# Shaping a nanobody against an EthD family reductase

The surface this nanobody covers on its target, an EthD family reductase, is made of two helical stretches and their neighboring loops. It mixes acidic side chains with aromatic rings, offering both charges to pair with and faces to rest against.

Target sequence: MKMLAFFRRRADLSPEEFRHYYEAHHAPLALQLFPYLKGYRRNYVRRDQTHRRASGEAFASALDYDVITEITFASPRDYARMQADMADPAIRDRVVADEQCFMDRDATVVLLVEEEPAFPDTTAG

Starting nanobody (VHH, 123 residues): QVQLVESGGGLVQAGGSLRLSCAASGSFIIDLRRGWYRQAPGKERELVAAISGDGSTKYADSVKGRFTISRDNAKNTVYLQMNSLKPEDTAVYYCNFRGYVLISGRLRLQDYWGKGTPVTVSS

Computed backbone of the complex, before any changes:
Amino acid sequence: MKMLAFFRRRADLSPEEFRHYYEAHHAPLALQLFPYLKGYRRNYVRRDQTHRRASGEAFASALDYDVITEITFASPRDYARMQADMADPAIRDRVVADEQCFMDRDATVVLLVEEEPAFPDTTAG
Amino acid sequence: QVQLVESGGGLVQAGGSLRLSCAASGSFIIDLRRGWYRQAPGKERELVAAISGDGSTKYADSVKGRFTISRDNAKNTVYLQMNSLKPEDTAVYYCNFRGYVLISGRLRLQDYWGKGTPVTVSS
């Protein structure tokens, strides 16, 4: 099971300040609180590239997120455990307070996704 | 709660060098960025050099290759080594510290500024 979380930086932070806070403070906190996660990957949107629509038109302001975080669970039980832990005020309040330091929480989108398996590798293993 | 004290400014001949220091005191904070800005008479304050909490650096194009920013975490001090100084480097240099401090039990993003240290480069 996989969730995709889309985060926008606080307006008063640069992309570099946002990335530093996330990597140095928020990501370690998340792994401490949710040690059962199978995967926790942060994919930062590149700012030195022009993003384009399929038509070729430049697209700078249509997707205003700084990072797409992949959260992977080994089982539906671990997904349910994270939902239960986020309902616990002792855990939730720590997560929310830390997020308020660096992200625009009103812009946050979290999607539970269905991931299709990779195509089979034809190399004998 | 953070106090910044700059030192090392003064008068120097073109081609010379100066080393600016900025010592910080106060409560523990999360450190996002420290930097040096300068303001010449009649001009807006501009970034000269910055160093992030992870050690990465950024320089204004006008000072690249001549100025070096560094930090000493044990002394809570940031430095600006200024080499090959030019008359156009004449300005008041300001230390800036940007990070989080604890205010009323919450981390608040703050910018602290030093009083400024004058640098004059004569031809």
């Amino acid at each position: 099971m996989k969730m995709l979380a889309f985060f926008r930086r606080r307006a008063d932070l640069s992309p570099e300040e946002f990335r530093h806070y996330y990597e140095a403070h928020h990501a370690p906190l998340a792994l401490q609180l949710f040690p059962y996660l199978k995967g926790y990957r942060r994919n930062y949107v590149r700012r030195d590239q022009t993003h384009r629509r399929a038509s070729g038109e430049a697209f700078a302001s249509a997707l205003d997120y700084d990072v797409i975080t992949e959260i992977t669970f080994a089982s539906p039980r671990d997904y349910a455990r994270m939902q239960a832990d986020m309902a616990d005020p002792a855990i939730r309040d720590r997560v929310v307070a830390d997020e308020q330091c660096f992200m625009d929480r009103d812009a946050t989108v979290v999607l539970l996704v269905e991931e299709e398996p990779a195509f089979p590798d034809t190399t004998a293993g | 709660q953070v106090q910044l004290v700059e030192s090392g400014g003064g008068l120097v001949q073109a081609g010379g060098s100066l080393r600016l220091s900025c010592a910080a005191s106060g409560s523990f904070i999360i450190d996002l960025r420290r930097g040096w800005y300068r303001q010449a008479p009649g001009k807006e304050r501009e970034l000269v050099a910055a160093i992030s909490g992870d050690g990465s650096t950024k320089y204004a194009d006008s000072v690249k290759g001549r100025f070096t920013i560094s930090r000493d975490n044990a002394k809570n001090t940031v430095y600006l080594q200024m080499n090959s100084l030019k008359p156009e480097d004449t300005a008041v240099y300001y230390c800036n510290f940007r990070g989080y401090v604890l205010i009323s039990g919450r981390l608040r993003l703050q910018d602290y500024w030093g009083k400024g240290t004058p640098v004059t480069v004569s031809s």

Numbering runs sequentially along each chain, without an antibody scheme. Every verdict on binding comes from a computed prediction, as does every structure; nothing is measured. Each round makes substitutions in the nanobody and compares the result with the baseline, the best design so far.

## Round 1: G53R and R98H

The binder's Gly53, in CDR2, grazes target His20. Arg98, in CDR3, forms a salt bridge with target Glu17 and a hydrogen bond to the backbone of target Asp12. In predicted binding, the pair makes the nanobody far inferior to the baseline.

The variant has no reliable pose and is dropped. Histidine, shorter than arginine and mostly neutral, probably cannot keep those bonds, though added bulk at 53 may also hurt.

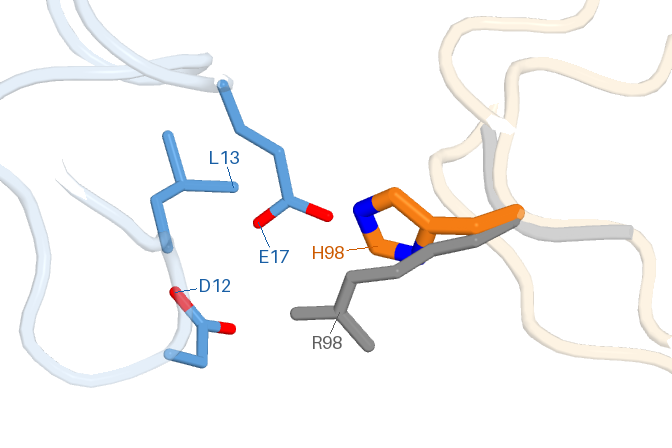
R98H overlaid on the earlier pose, with the old side chain gray, the new one orange, and target Asp12, Leu13 and Glu17 blue. Dashes in these pictures mark polar contacts in a single prediction; the text follows the consensus of the predictions, so the two can differ.

## Round 2: I30L, R98P and Y100F

Ile30, in CDR1, rests on target Tyr21 and His25, while Arg98 pairs with target Glu17. Tyr100, in CDR3, lies against target Tyr21 and Cys101, hydrogen bonding to the latter's backbone. The predicted effect on the binder's hold: much looser.

No convincing complex emerges, so the baseline stays. Proline removes a charge and phenylalanine a hydroxyl, either of which could cost polar contacts.

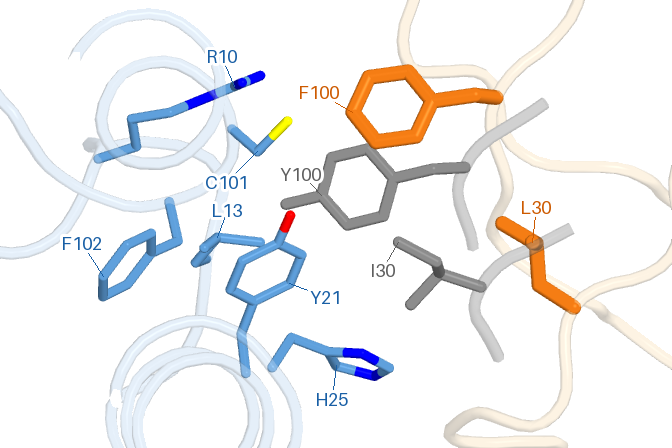
Y100F and I30L overlaid on the earlier pose, near target Tyr21, His25 and Cys101.

## Round 3: D54Y and L109D

Asp54, in CDR2, brushes target His20, and Leu109, in CDR3, skims the target loop carrying Arg10, Asp12 and Leu13. The short version: much worse binding is expected.

The pose is uncertain, and neither substitution is kept. Such light contacts explain little, although Asp109 might be repelled by target Asp12.

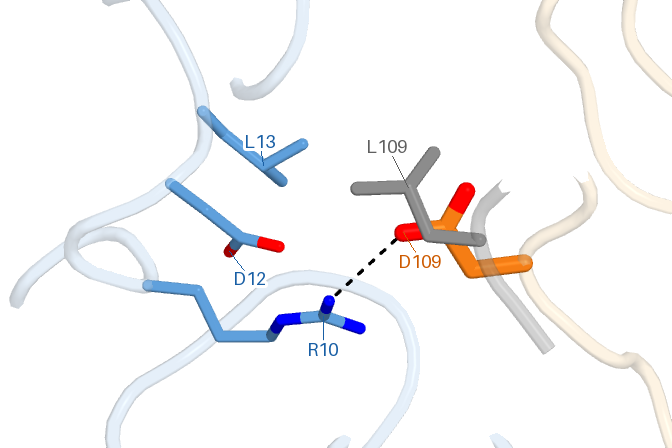
L109D beside target Arg10, Asp12 and Leu13.

## Round 4: R33F, R106L and L107F

Arg33, in CDR1, makes its own salt bridge to target Glu17. In CDR3, Arg106 hydrogen bonds to target Gln100, and Leu107 leans on target Cys101. Predicted affinity after these substitutions stands far below that of the baseline.

The variant cannot be placed confidently and is set aside. Replacing two bonded arginines with nonpolar residues plausibly hurts, but the three effects cannot be separated.

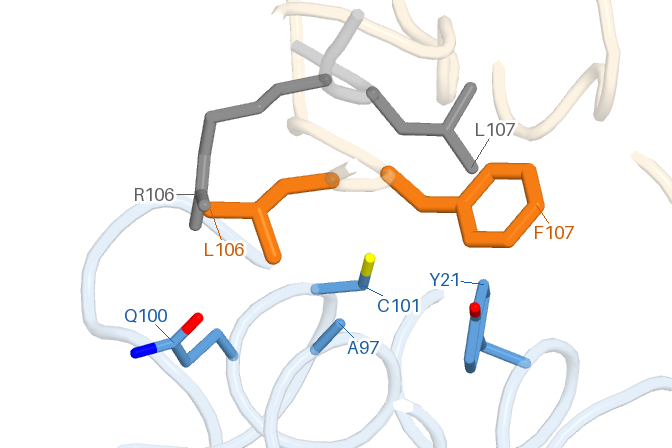
L107F and R106L with target Tyr21, Ala97, Gln100 and Cys101.

## Round 5: D54E and D111N

The binder's Asp54 lightly touches target His20, while Asp111, in CDR3, has no lasting partner on the target. Together, the substitutions yield a looser predicted binder.

The loss is smaller than the earlier ones, but the pose is again unreliable and the baseline holds. The contacts do not explain why such conservative changes matter.

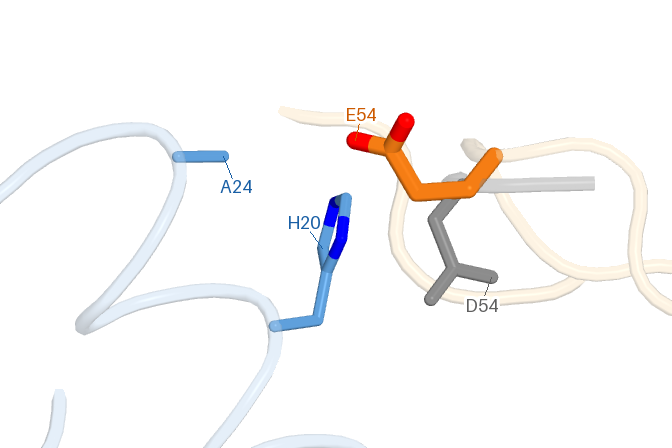
D54E near target His20 and Ala24.

## Round 6: I30V and S52N

The binder's Ile30 sits against target Tyr21 and His25, and Ser52, in CDR2, makes no consistent contact. In modelled binding, this pair makes the nanobody superior to the baseline.

Val30 keeps both ring contacts with one carbon fewer, and Asn52 just reaches target Glu16. A neater fit or the new polar touch could be responsible. Both substitutions are carried forward.

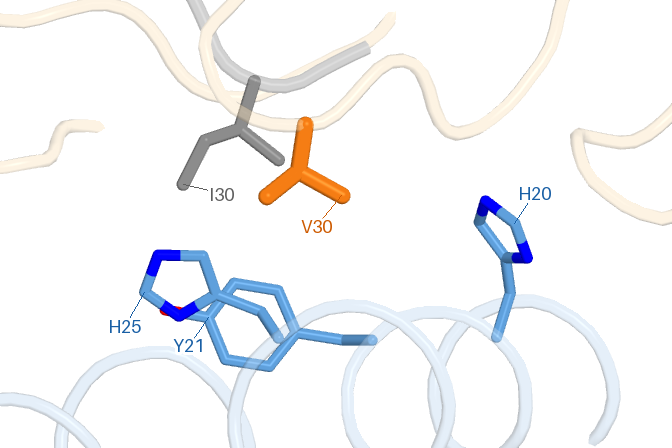
I30V with target His20, Tyr21 and His25.

## Round 7: G53A and S104G

The binder's Gly53 only grazes target His20, and Ser104, in CDR3, has no regular contact. The expected effect on the binder's hold: tighter.

Ala53 now nestles against target His20, while Gly104 still has no partner. Elsewhere, the binder's Leu107 gains contacts with target Tyr21 and His25. The added methyl may fill a small gap, and glycine may let CDR3 settle differently. Both join the baseline.

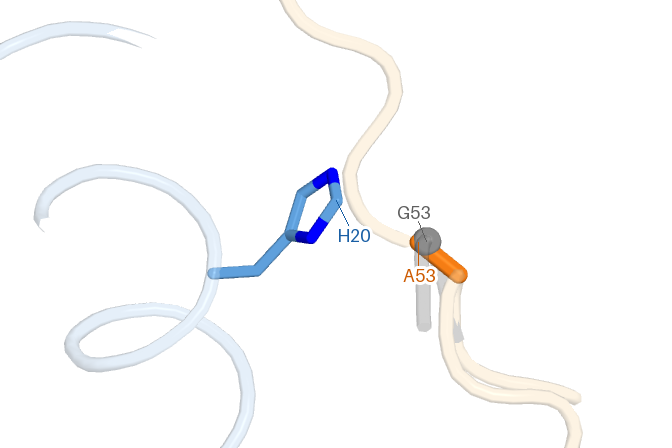
G53A next to target His20.

## Round 8: R33L, L107E and L109Y

In the binder, Arg33 pairs with target Glu17, Leu107 covers target Tyr21 and His25, and Leu109 skims the loop around target Asp12. In short, the prediction is much worse binding.

No dependable pose remains, and the variant is discarded. Leucine cannot form the salt bridge, and a charged glutamate probably sits poorly where a nonpolar side chain covered the rings.

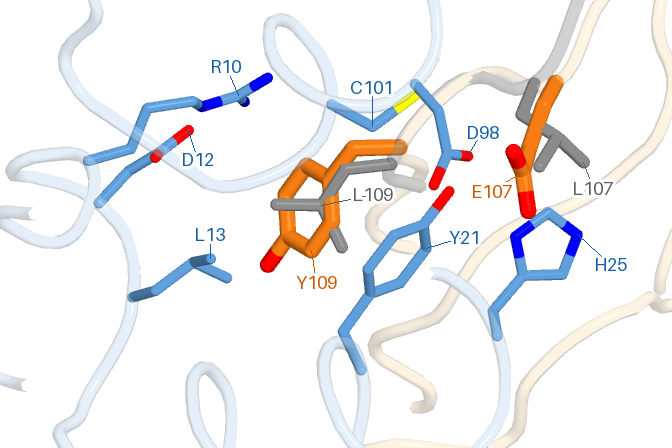
L107E and L109Y overlaid on the earlier pose, near target Arg10, Asp12, Tyr21 and His25.

## Round 9: L32Y, A53G and Y100K

Leu32, in CDR1, lies along target Glu17, Ala53 meets target His20, and Tyr100 engages target Tyr21 and Cys101. Computed affinity lands far below the baseline's.

The binding geometry is unresolved, and nothing is kept. Lysine lacks tyrosine's flat ring and glycine gives up the methyl, so lost packing is a reasonable guess, perhaps with crowding at 32.

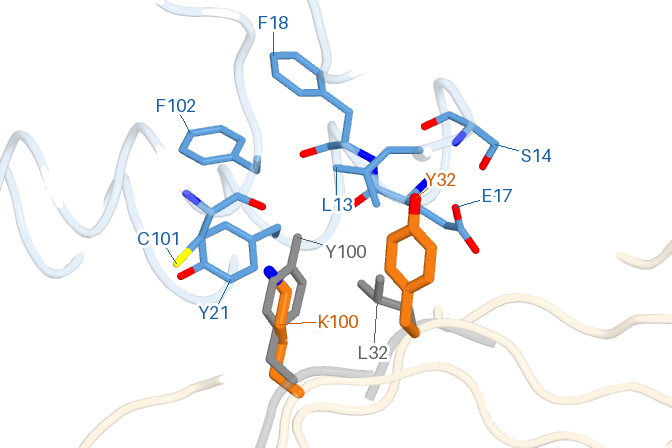
Y100K and L32Y overlaid on the earlier pose, near target Glu17, Tyr21 and Cys101.

## Round 10: L32N and L107Y

The binder's Leu32 rests on target Glu17, and Leu107 on target Tyr21 and His25. Replacing both is predicted to yield a much looser binder.

With no trustworthy pose, we can only infer that asparagine is too polar, tyrosine too large, or both. The leucines stay.

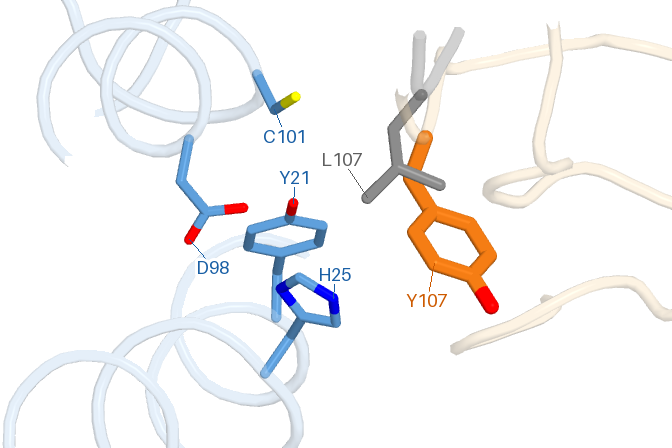
L107Y overlaid on the earlier pose, with target Tyr21, His25, Asp98 and Cys101.

## Round 11: N52Q, R98K and L107Y

The binder's Asn52 brushes target Glu16, Arg98 both lies against and pairs with target Glu17 while bonding to target Asp12, and Leu107 covers target Tyr21 and His25. For predicted binding, the trio leaves the nanobody far inferior to the baseline.

The variant finds no clear placement and is dropped. Lysine keeps the charge but lacks arginine's branched hydrogen bonding tip. That may matter, though L107Y, shared with round 10, could also explain the loss.

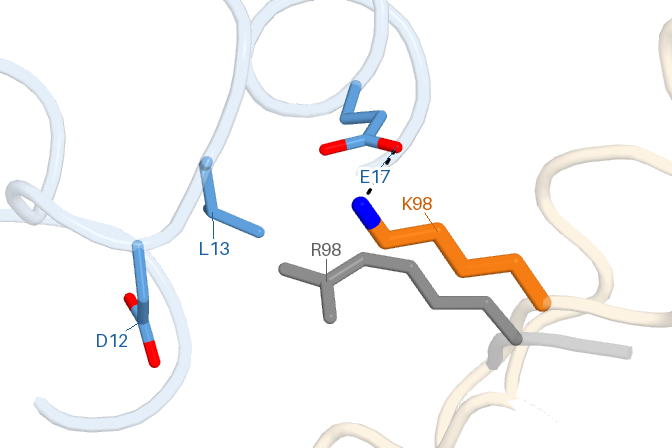
R98K with target Asp12, Leu13 and Glu17.

## Round 12: V30S, D31E and L107F

The binder's Val30 and Leu107 both contact target Tyr21 and His25, while Asp31, in CDR1, grazes target His20. The modelled effect on the binder's grip: much looser.

Ser30 touches and hydrogen bonds to target His25 but loses target Tyr21. Phe107 meets target Tyr21 and Cys101 but loses target His25, and Glu31 still grazes target His20. The new hydrogen bond apparently cannot make up for the disrupted packing. The baseline stands.

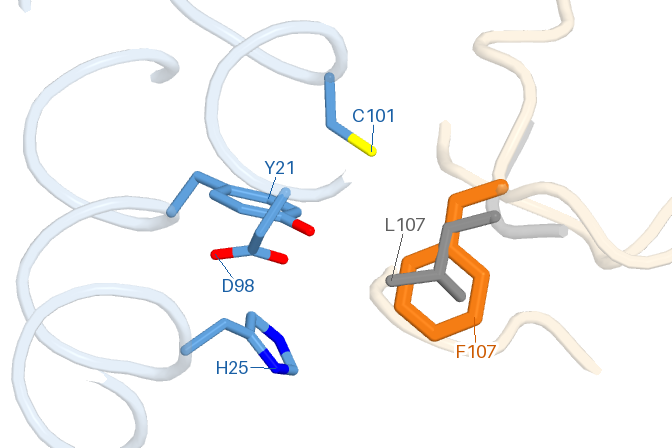
L107F among target Tyr21, His25, Asp98 and Cys101.

## Round 13: S56K, R98Y and L109Y

Ser56, in CDR2, just reaches target Glu16. Arg98 links target Asp12 and Glu17, with Leu109 skimming the same target loop. The short version: far weaker predicted binding.

The complex is poorly defined, and all three are discarded. Losing the salt bridge at 98 is a likely contributor, and two new rings may crowd the loop.

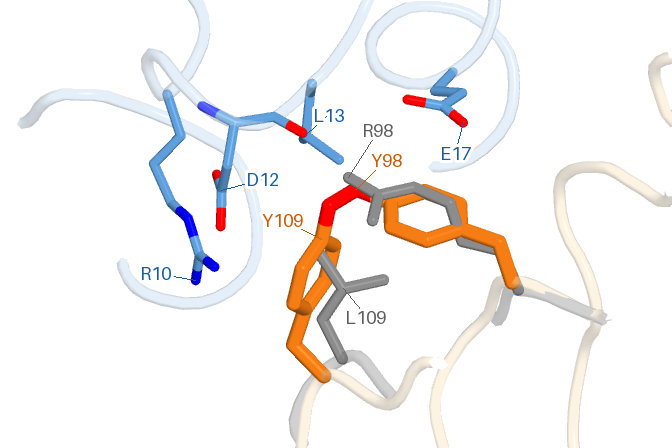
L109Y and R98Y overlaid on the earlier pose, with target Arg10, Asp12, Leu13 and Glu17.

## Round 14: V30H and R98M

The binder's Val30 rests on target Tyr21 and His25, and Arg98 holds target Asp12 and Glu17. Expected affinity falls far below that of the baseline.

No credible pose appears, so neither is retained. Methionine offers length without arginine's charge, and histidine may be too bulky or polar at 30.

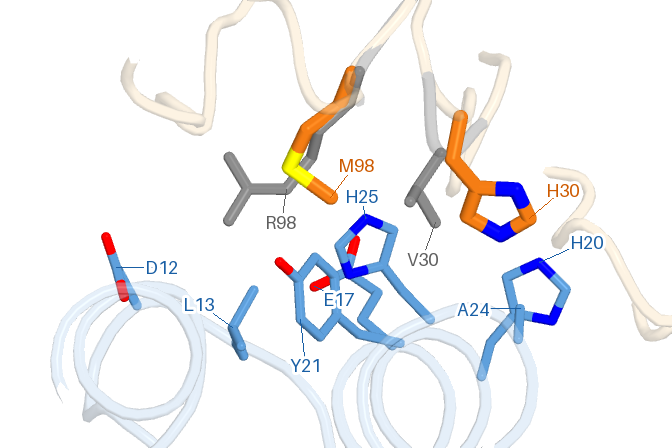
V30H and R98M overlaid on the earlier pose, near target Asp12, Glu17, Tyr21 and His25.

## Round 15: I29Q, D31E and R108Q

In CDR1, Ile29 brushes target His25 and Asp31 brushes target His20. Arg108, in CDR3, has no stable contact. These substitutions yield a tighter predicted binder and enter the baseline.

Neither glutamine engages the target steadily, and Glu31 only grazes target His20, so the contacts do not explain the gain. D31E also appears in round 12, suggesting that the loss there comes from V30S, L107F or both.

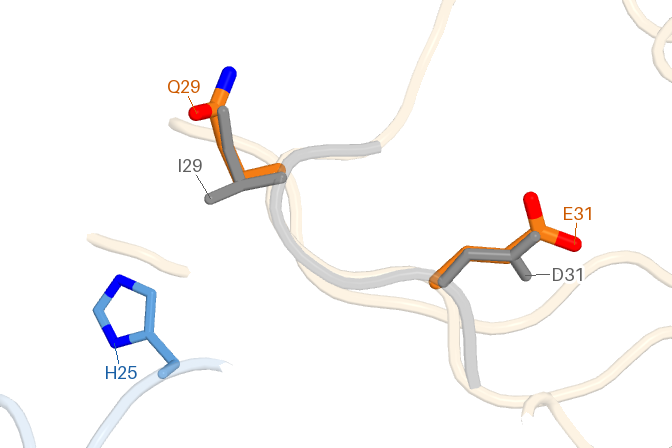
D31E and I29Q near target His25.

## Round 16: V30Y and L32H

The binder's Val30 lies against target Tyr21 and His25, and Leu32 against target Glu17. In computed binding, the pair makes the nanobody far inferior to the baseline.

The variant has no reliable pose and is dropped. Both changes put polar rings in place of aliphatic side chains, probably spoiling a close fit.

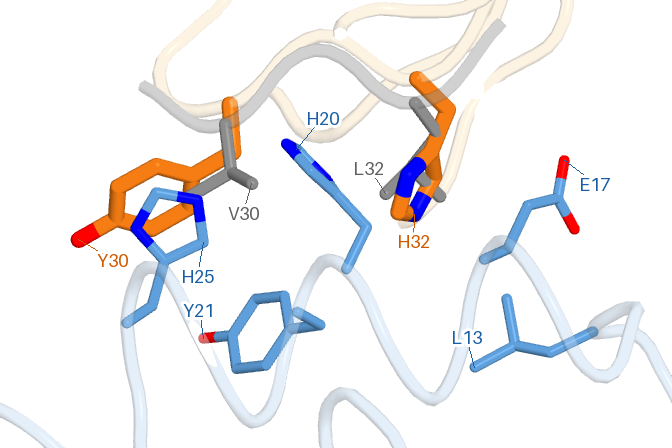
L32H and V30Y with target Glu17, His20, Tyr21 and His25.

## What this target wants

The best design comes from round 15 and carries I29Q, I30V, D31E, S52N, G53A, S104G and R108Q. It is predicted to bind far better than the start, with a confidently modelled interface.

Final sequence: QVQLVESGGGLVQAGGSLRLSCAASGSFQVELRRGWYRQAPGKERELVAAINADGSTKYADSVKGRFTISRDNAKNTVYLQMNSLKPEDTAVYYCNFRGYVLIGGRLQLQDYWGKGTPVTVSS

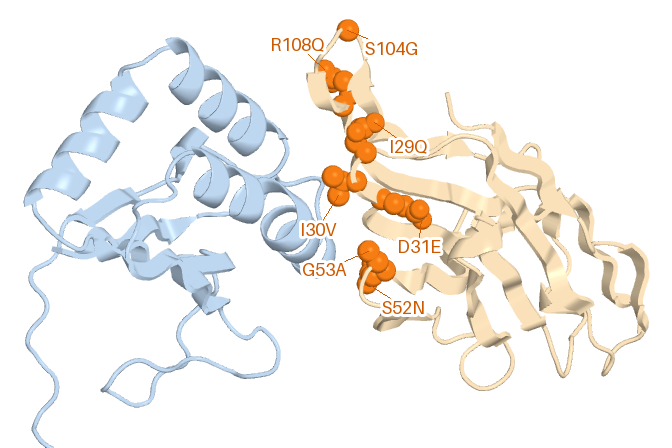
The final complex, with the target pale blue, the binder pale orange, and side chains that differ from the start as orange spheres.

The predictions favor arginines at binder positions 33 and 98, both pairing with target Glu17, with Arg98 also bonding to the backbone of target Asp12. They favor modest nonpolar side chains around them: Val30 and Leu107 on target Tyr21 and His25, Leu32 along target Glu17, and Ala53 on target His20. The binder's Tyr100 adds a ring against target Tyr21 and Cys101, plus a hydrogen bond to the latter's backbone.

Because substitutions always come in groups, each preference is an inference. Still, the predictions argue against replacing either arginine or Tyr100, and against aromatic or polar residues at 30, 32 and 107. Variants with aspartate or tyrosine at 109 also fare poorly. The predicted gains come with small adjustments to packing and changes at the rim that preserve the chemistry of this core.